# Substitutions in a minibinder against TsaE

The target is the tRNA threonylcarbamoyladenosine biosynthesis protein TsaE from a Thermoleophilia bacterium.

Target sequence: MAAAAADRGTMITVDDGGDLDLVATAICRTARQGSCIYLEGAIGAGKTTLVQACARWLGCVAPVTSPTFALAHLYDGTPPIAHLDLYRLGAANNRETADLAAYLSEDVIGFVEWPEYGLAWLPEATCHVQIELEAGGSRRFVISTPAGRP

Starting binder sequence: SSAILKAAADVVDPTSVEKTVREKRREYIEELKKDGIPYEIDGNTVIVEFPDENGKTTITQIFADDMITLTVRKEDGTATTVELPREPEQ

Here is the predicted structure of the unmutated complex.
């Protein structure tokens, strides 16, 4: 079996102004309690906007806002959603990270922005999403799973 | 919106990489027939058009040997393109 086909994932390009419903479908269709989705991309690439679309897909009716200053939010989805934004951790890891890890229980679907700042304690990703802003305002989403898992 | 999700479901399914391009094209066409969705075929391309709340939406699925491409294009020209790369088959 060619590992490259299994590891390439799905590529989705959304024109400027387009909605993210197909992207959310690709991520959430196989997500379940205990899933941990890593969201990678530069500032302004659309990570929080994608969490909003995924939360809507999962039945959350409340507004989704960036948890950058609070670091974590919980939303009423089906299953419940944990949304972490680790940007402000940067180079400083402190005692508060144990509290953050508790948000990522086996009962939730977790979405983690800037996961590179939490690799020491985050659960393994069940899904990676790389977000790139392209010329002309289009955004490209590369959605992949570790080998052997959807 | 439901038609878009149904037409795209096979392409966004991460477990579908084991099927050949020919099998995926056949299954897509059978789903369209089963649901009574009109379609056109042009070579390796299957085209579905339908009205939605914002005008005509066109779904184009291209079944190439190395890539399956789904494009959803709205009346205003805005598109979302899904690409599922495939390993060459021998």
């Amino acid at each position: 079996m060619a590992a490259a086909a299994a590891d390439r994932g799905t590529m989705i390009t959304v024109d400027d102004g387009g909605d993210l419903d197909l992207v959310a479908t690709a991520i959430c269709r196989t997500a379940r309690q205990g899933s941990c989705i890593y969201l990678e991309g530069a500032i302004g690439a659309g990570k929080t906007t994608l969490v909003q679309a995924c939360a809507r897909w999962l039945g959350c009716v409340a507004p989704v806002t960036s948890p950058t200053f609070a670091l974590a939010h919980l939303y009423d989805g089906t299953p419940p959603i944990a949304h972490l934004d680790l940007y402000r951790l940067g180079a400083a890891n402190n005692r508060e990270t144990a509290d953050l890890a508790a948000y990522l229980s086996e009962d939730v679907i977790g979405f983690v922005e800037w996961p590179e700042y939490g690799l020491a304690w985050l659960p393994e990703a069940t899904c990676h999403v790389q977000i790139e802003l392209e010329a002309g305002g289009s955004r490209r989403f590369v959605i992949s799973t570790p080998a052997g898992r959807p | 919106s439901s038609a878009i999700l149904k037409a795209a479901a096979d392409v966004v399914d991460p477990t579908s990489v084991e099927k050949t391009v020919r099998e995926k094209r056949r299954e897509y066409i059978e789903e369209l027939k089963k649901d009574g969705i009109p379609y056109e075929i042009d070579g390796n391309t299957v085209i579905v058009e339908f009205p939605d709340e914002n005008g005509k939406t066109t779904i184009t699925q291209i079944f190439a040997d190395d890539m399956i491409t789904l494009t959803v294009r709205k009346e205003d020209g805005t598109a979302t393109t899904v690409e599922l790369p495939r390993e060459p088959e021998q």

All structures and binding effects described here are computed, and none has been measured.

## D13Y

The variant with D13Y outperforms the starting design in silico. The binder's loop residue D13 only grazes target R29, whereas Y13 packs against T25, A26 and R29 on a target helix and hydrogen-bonds to the backbone of L22. Binder L5 and V72 also come to rest on L22. Tyrosine probably suits this site because its ring covers the helix surface while its hydroxyl can reach a backbone partner. D13Y is carried forward.

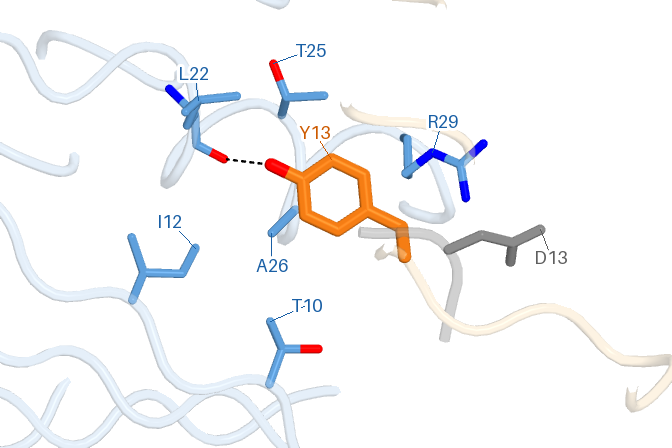
D13Y beside target L22, T25, A26 and R29, with the old side chain gray, the new one orange and target residues blue. The close-ups each come from a single predicted structure, whose polar contacts are dashed; the text counts only contacts that most of the models share.

## E30K and D76N

Together, E30K and D76N score level with the best design so far. Neither binder position, 30 in the second helix or 76 in a loop, holds a steady target contact before or after the change. The pair is not kept.

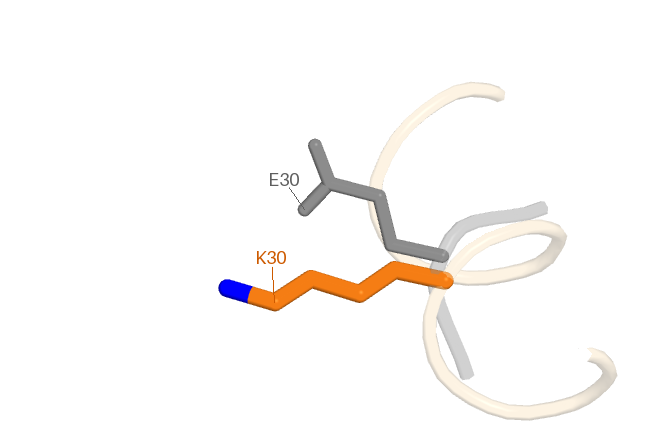
E30K, with no target residue near enough to be drawn.

## Y13V, L70R and T78R

Combining Y13V, L70R and T78R is predicted to impair binding severely. The variant has no reliable docked arrangement, so its contacts cannot be read. Valine lacks the reach and hydroxyl of binder Y13, while the arginines put positive charge on strand positions that lay near target L22 (position 70) and D15 and D16 (position 78). Any of these could contribute, and all are discarded.

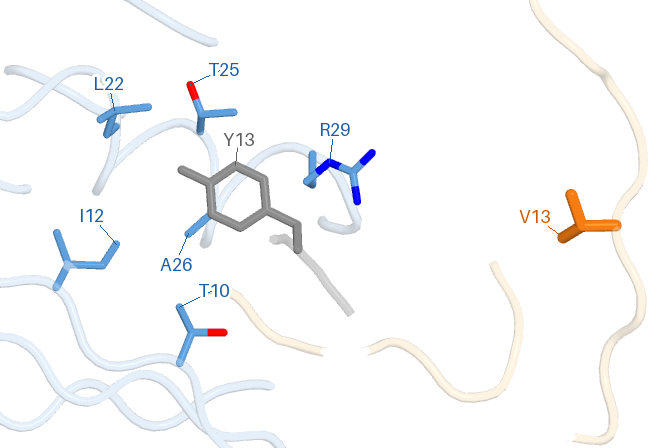
Y13V near target L22, T25, A26 and R29, with the variant laid onto the earlier design's pose.

## L70Y

L70Y scores below the best design so far. In the binder's fourth strand, Y70 packs on target L22, which leucine only brushed, but binder L5 loses its own contact with L22. The larger ring may crowd a patch that several side chains share. Leucine stays.

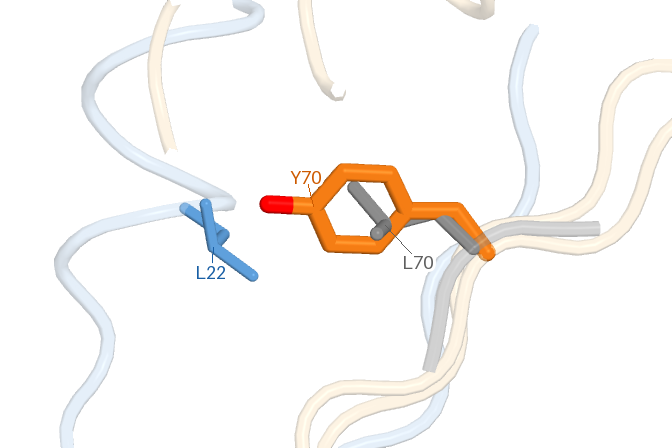
L70Y next to target L22.

## D10N, E83P and E87D

The variant carrying D10N, E83P and E87D underperforms by a wide margin in silico, and no placement on the target is modelled with confidence. Binder D10 had formed a salt bridge with target R29, which neutral asparagine cannot do. Binder E83 had paired backbone to backbone with target M11, and proline lacks the amide hydrogen used in strand pairing. E87 had no steady contact. The first two changes are plausible causes, though neither is isolated, and the variant is dropped.

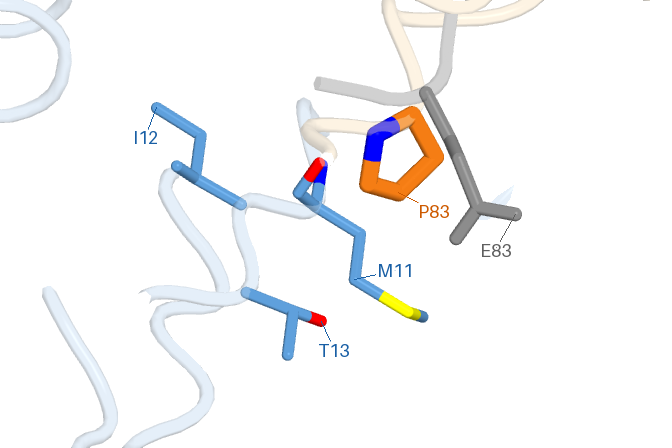
E83P beside target M11, I12 and T13, with the variant laid onto the earlier design's pose.

## S16N and K74R

S16N with K74R leaves predicted binding essentially unchanged. Binder R74 forms salt bridges with target D19 and D21, where lysine merely skimmed D19, and binder N16 gives up serine's marginal contact with target P150. Exposed charge pairs often gain little over contact with water, which may apply here. Neither substitution is retained.

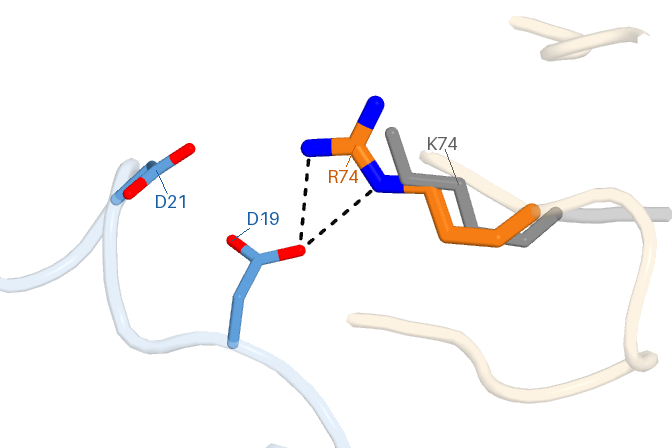
K74R with target D19 and D21.

## Q61M, E83Q and E87P

Q61M, E83Q and E87P are jointly predicted to improve binding. Binder Q83 keeps the backbone pairing with target M11 and also packs against it, as does P87, where glutamate had no steady contact. The intervening binder residues engage too: L84 packs on target T10, P85 packs on R8, and R86 hydrogen-bonds to R8 through its backbone. Position 61 makes no lasting contact with either side chain. Removing the acidic groups and stiffening the tail may help it settle along the target, but the credit cannot be divided. All three are carried forward.

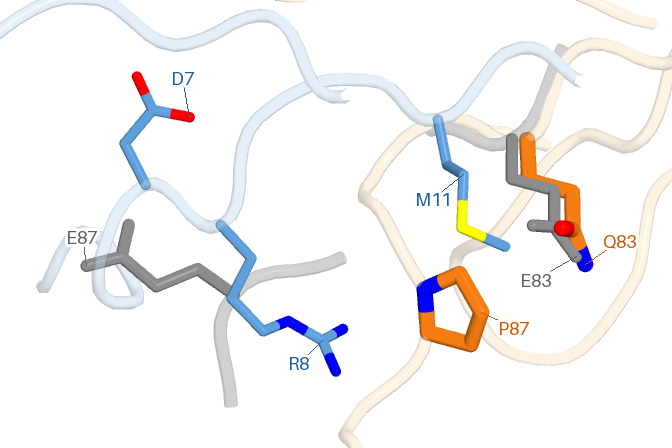
E83Q and E87P near target D7, R8 and M11.

## P51E

P51E underperforms the best design so far in silico. This position in the binder's second strand has no steady target contact in either form, and the only gain is a salt bridge between binder D10 and target R29. The contacts do not explain the result. Proline is retained.

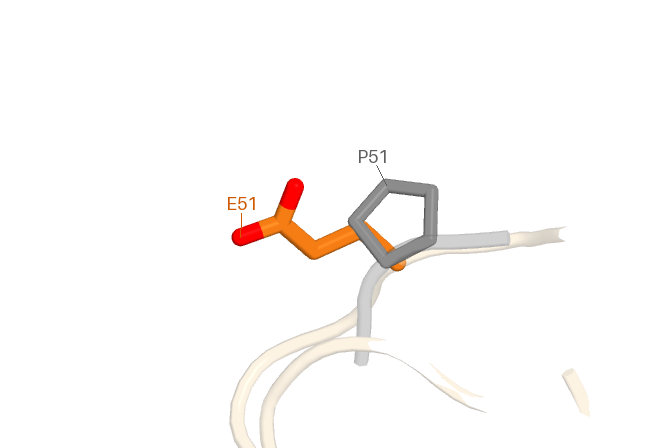
P51E, which has no target residue close enough to show.

## D76N

On its own, D76N is predicted to impair binding. The loop residue still makes no stable target contact, but the binder's fifth strand shifts its packing: T80 gains target V14, while V82, L84 and P85 lose target L22, T10 and R8, respectively. The effect therefore seems indirect, and may depend on context, since D76N was neutral alongside E30K in an earlier design. Aspartate stays.

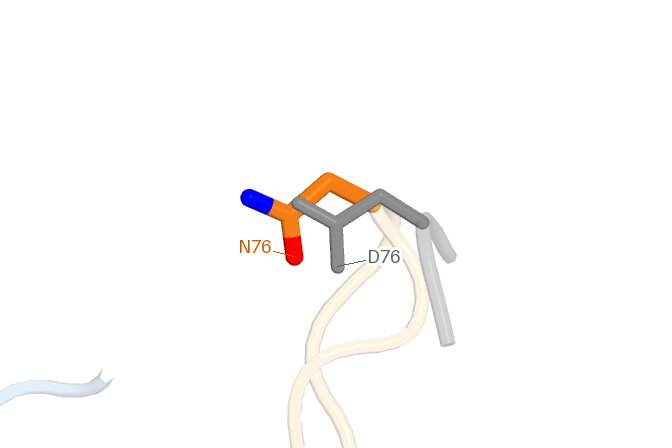
D76N, with no target residue within drawing range.

## T78Y and R86F

With T78Y and R86F, the variant scores far below the best design so far. Binder R86 had hydrogen-bonded to target R8 and G9 and packed on R8, M11 and V142; F86 lies on A4 and A5 instead. Binder Y78 packs on the target's D16, G17 and G18, which threonine scarcely reached. The pose moves, binder L70 and V82 leave target L22, and binder L84 trades T10 for A5. The new contacts, including a salt bridge from binder K74 to target D19, apparently do not compensate. Both substitutions are rejected.

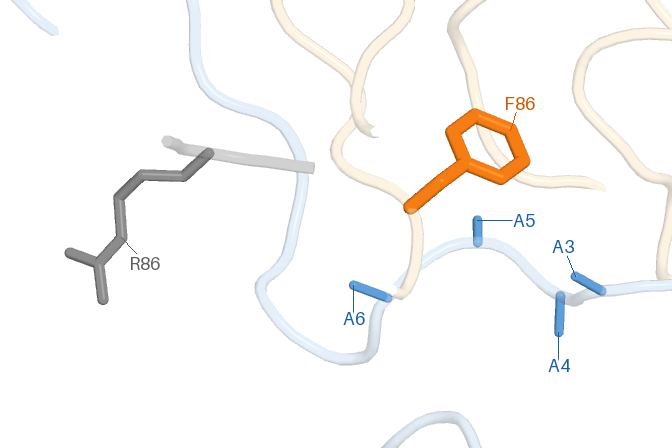
R86F beside target A3 to A6, with the old binder laid onto the new pose.

## V82Y, P85L and R86D

A large predicted impairment of binding follows from V82Y, P85L and R86D. Binder Y82 still packs on target I12 but swaps packing on L22 for a hydrogen bond to its backbone. Binder L85 pairs with target G9 and packs along G9 to M11, while D86 keeps only faint contact with D7 to G9. As the pose shifts, binder Y13 loses its bond to L22 and its packing on T25, and binder P14 loses its bond to R29. Y82 may compete with Y13 for the L22 backbone, although the loss of R86 could also matter. None is kept.

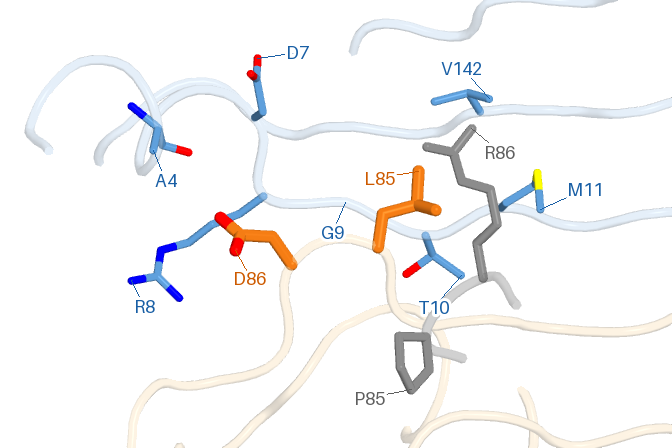
R86D and P85L near target D7 to M11 and V142, with the old binder laid onto the new pose.

## E30K and L84Q

E30K with L84Q outperforms the best design so far in silico. Binder Q84 preserves leucine's packing on target T10 and adds a hydrogen bond, its amide being a natural partner for threonine. This comes despite binder R86 losing its contacts with target G9, M11 and V142. K30 makes no steady contact, so L84Q is the likelier source of the gain, though it is not tested alone. Both are carried forward.

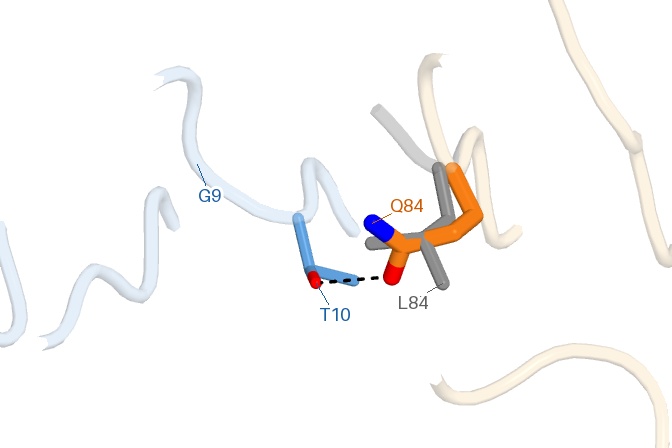
L84Q with target G9 and T10.

## P14E and K74R

The P14E and K74R variant scores about the same as the best design so far. Binder E14 is only loosely near target R29, and the backbone hydrogen bond that P14 made to it passes to binder Y13. R74 again forms a salt bridge with target D19, again without a net benefit for the variant. The pair is set aside.

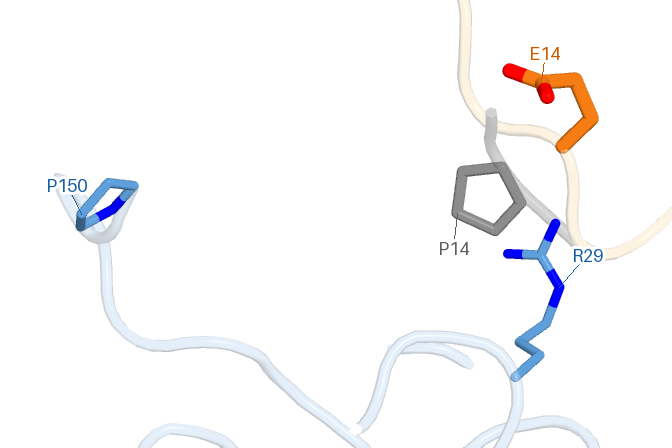
P14E near target R29 and P150.

## L70F and A79L

L70F and A79L together score below the best design so far. Binder L79 keeps alanine's backbone hydrogen bonds to target D15, and F70 packs on target L22 as leucine did, but binder V82 loses L22. As with L70Y, a ring at position 70 may displace a neighbor, though A79L could contribute. Neither is adopted.

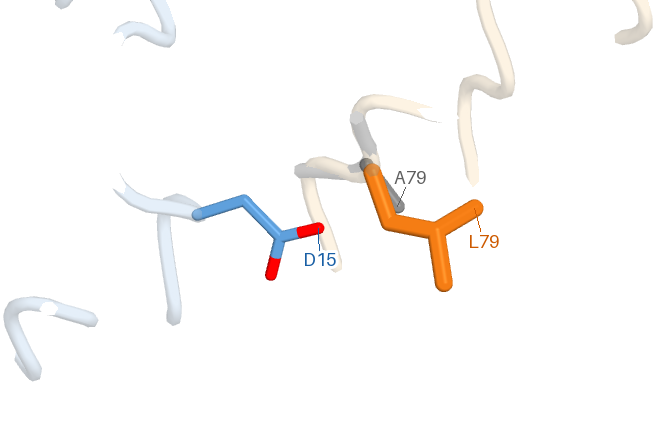
A79L beside target D15.

## Y13D

Reverting to aspartate with Y13D is predicted to impair binding greatly. Binder D13 contacts target R29 and forms a salt bridge with it, but tyrosine's packing on T10, I12, T25 and A26 disappears, along with its bond to the L22 backbone. The binder repositions, and its L70 leaves L22. Even with binder D10 also pairing with R29, charge seems a poor replacement for the ring. Tyrosine stays.

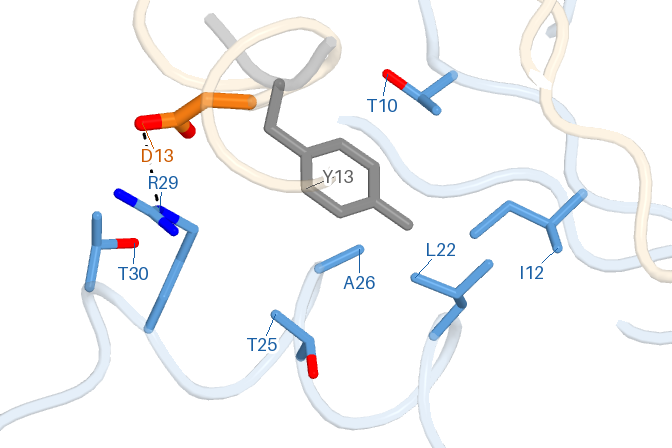
Y13D among target T10, I12, L22, T25, A26, R29 and T30.

## K74S and P88A

K74S and P88A make no appreciable difference in silico. Binder S74 loses lysine's slight contact with target D19, and tail position 88 has no steady contact either way. The substitutions are not kept.

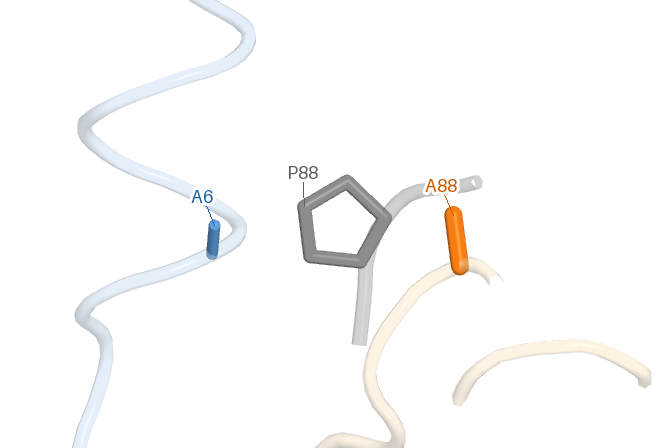
P88A near target A6.

## The final design

The best design overall carries D13Y, E30K, Q61M, E83Q, L84Q and E87P. It scores far above the starting design, and its interface is predicted with confidence.

Final binder sequence: SSAILKAAADVVYPTSVEKTVREKRREYIKELKKDGIPYEIDGNTVIVEFPDENGKTTITMIFADDMITLTVRKEDGTATTVQQPRPPEQ

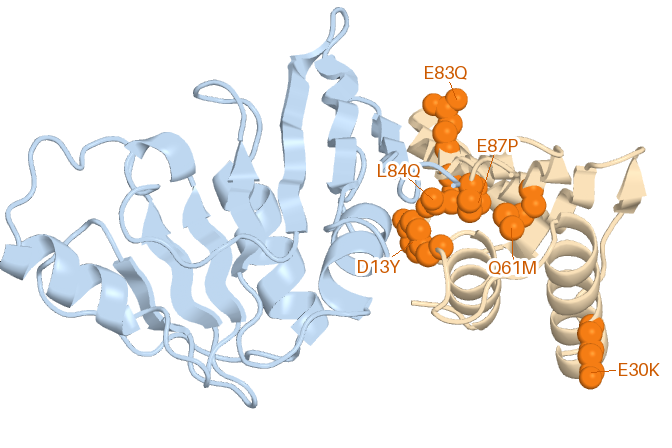
The final complex, with the target pale blue, the binder pale orange and side chains that differ from the start as orange spheres.

## What the predictions favor

The predictions favor a binder strand whose backbone, at positions 79, 81 and 83, pairs with target D15, T13 and M11. Beside it, tyrosine at binder position 13 has the clearest support, covering the surface between the target's strand and helix and bonding to the L22 backbone. Modest side chains at binder L70, T80 and V82 share target L22. Glutamines at 83 and 84, introduced alongside other substitutions, suit target M11 and T10, and binder P85 rests on R8 and G9.

The predictions disfavor short side chains at binder position 13 and aromatic rings at 70. Proline at 83, tyrosine at 82 and replacement of R86 appear only in combined variants that fare much worse, so each warrants caution. Added salt bridges to target D19 bring no evident gain, and binder P51 and D76 are best preserved even though they make no steady contact with the target.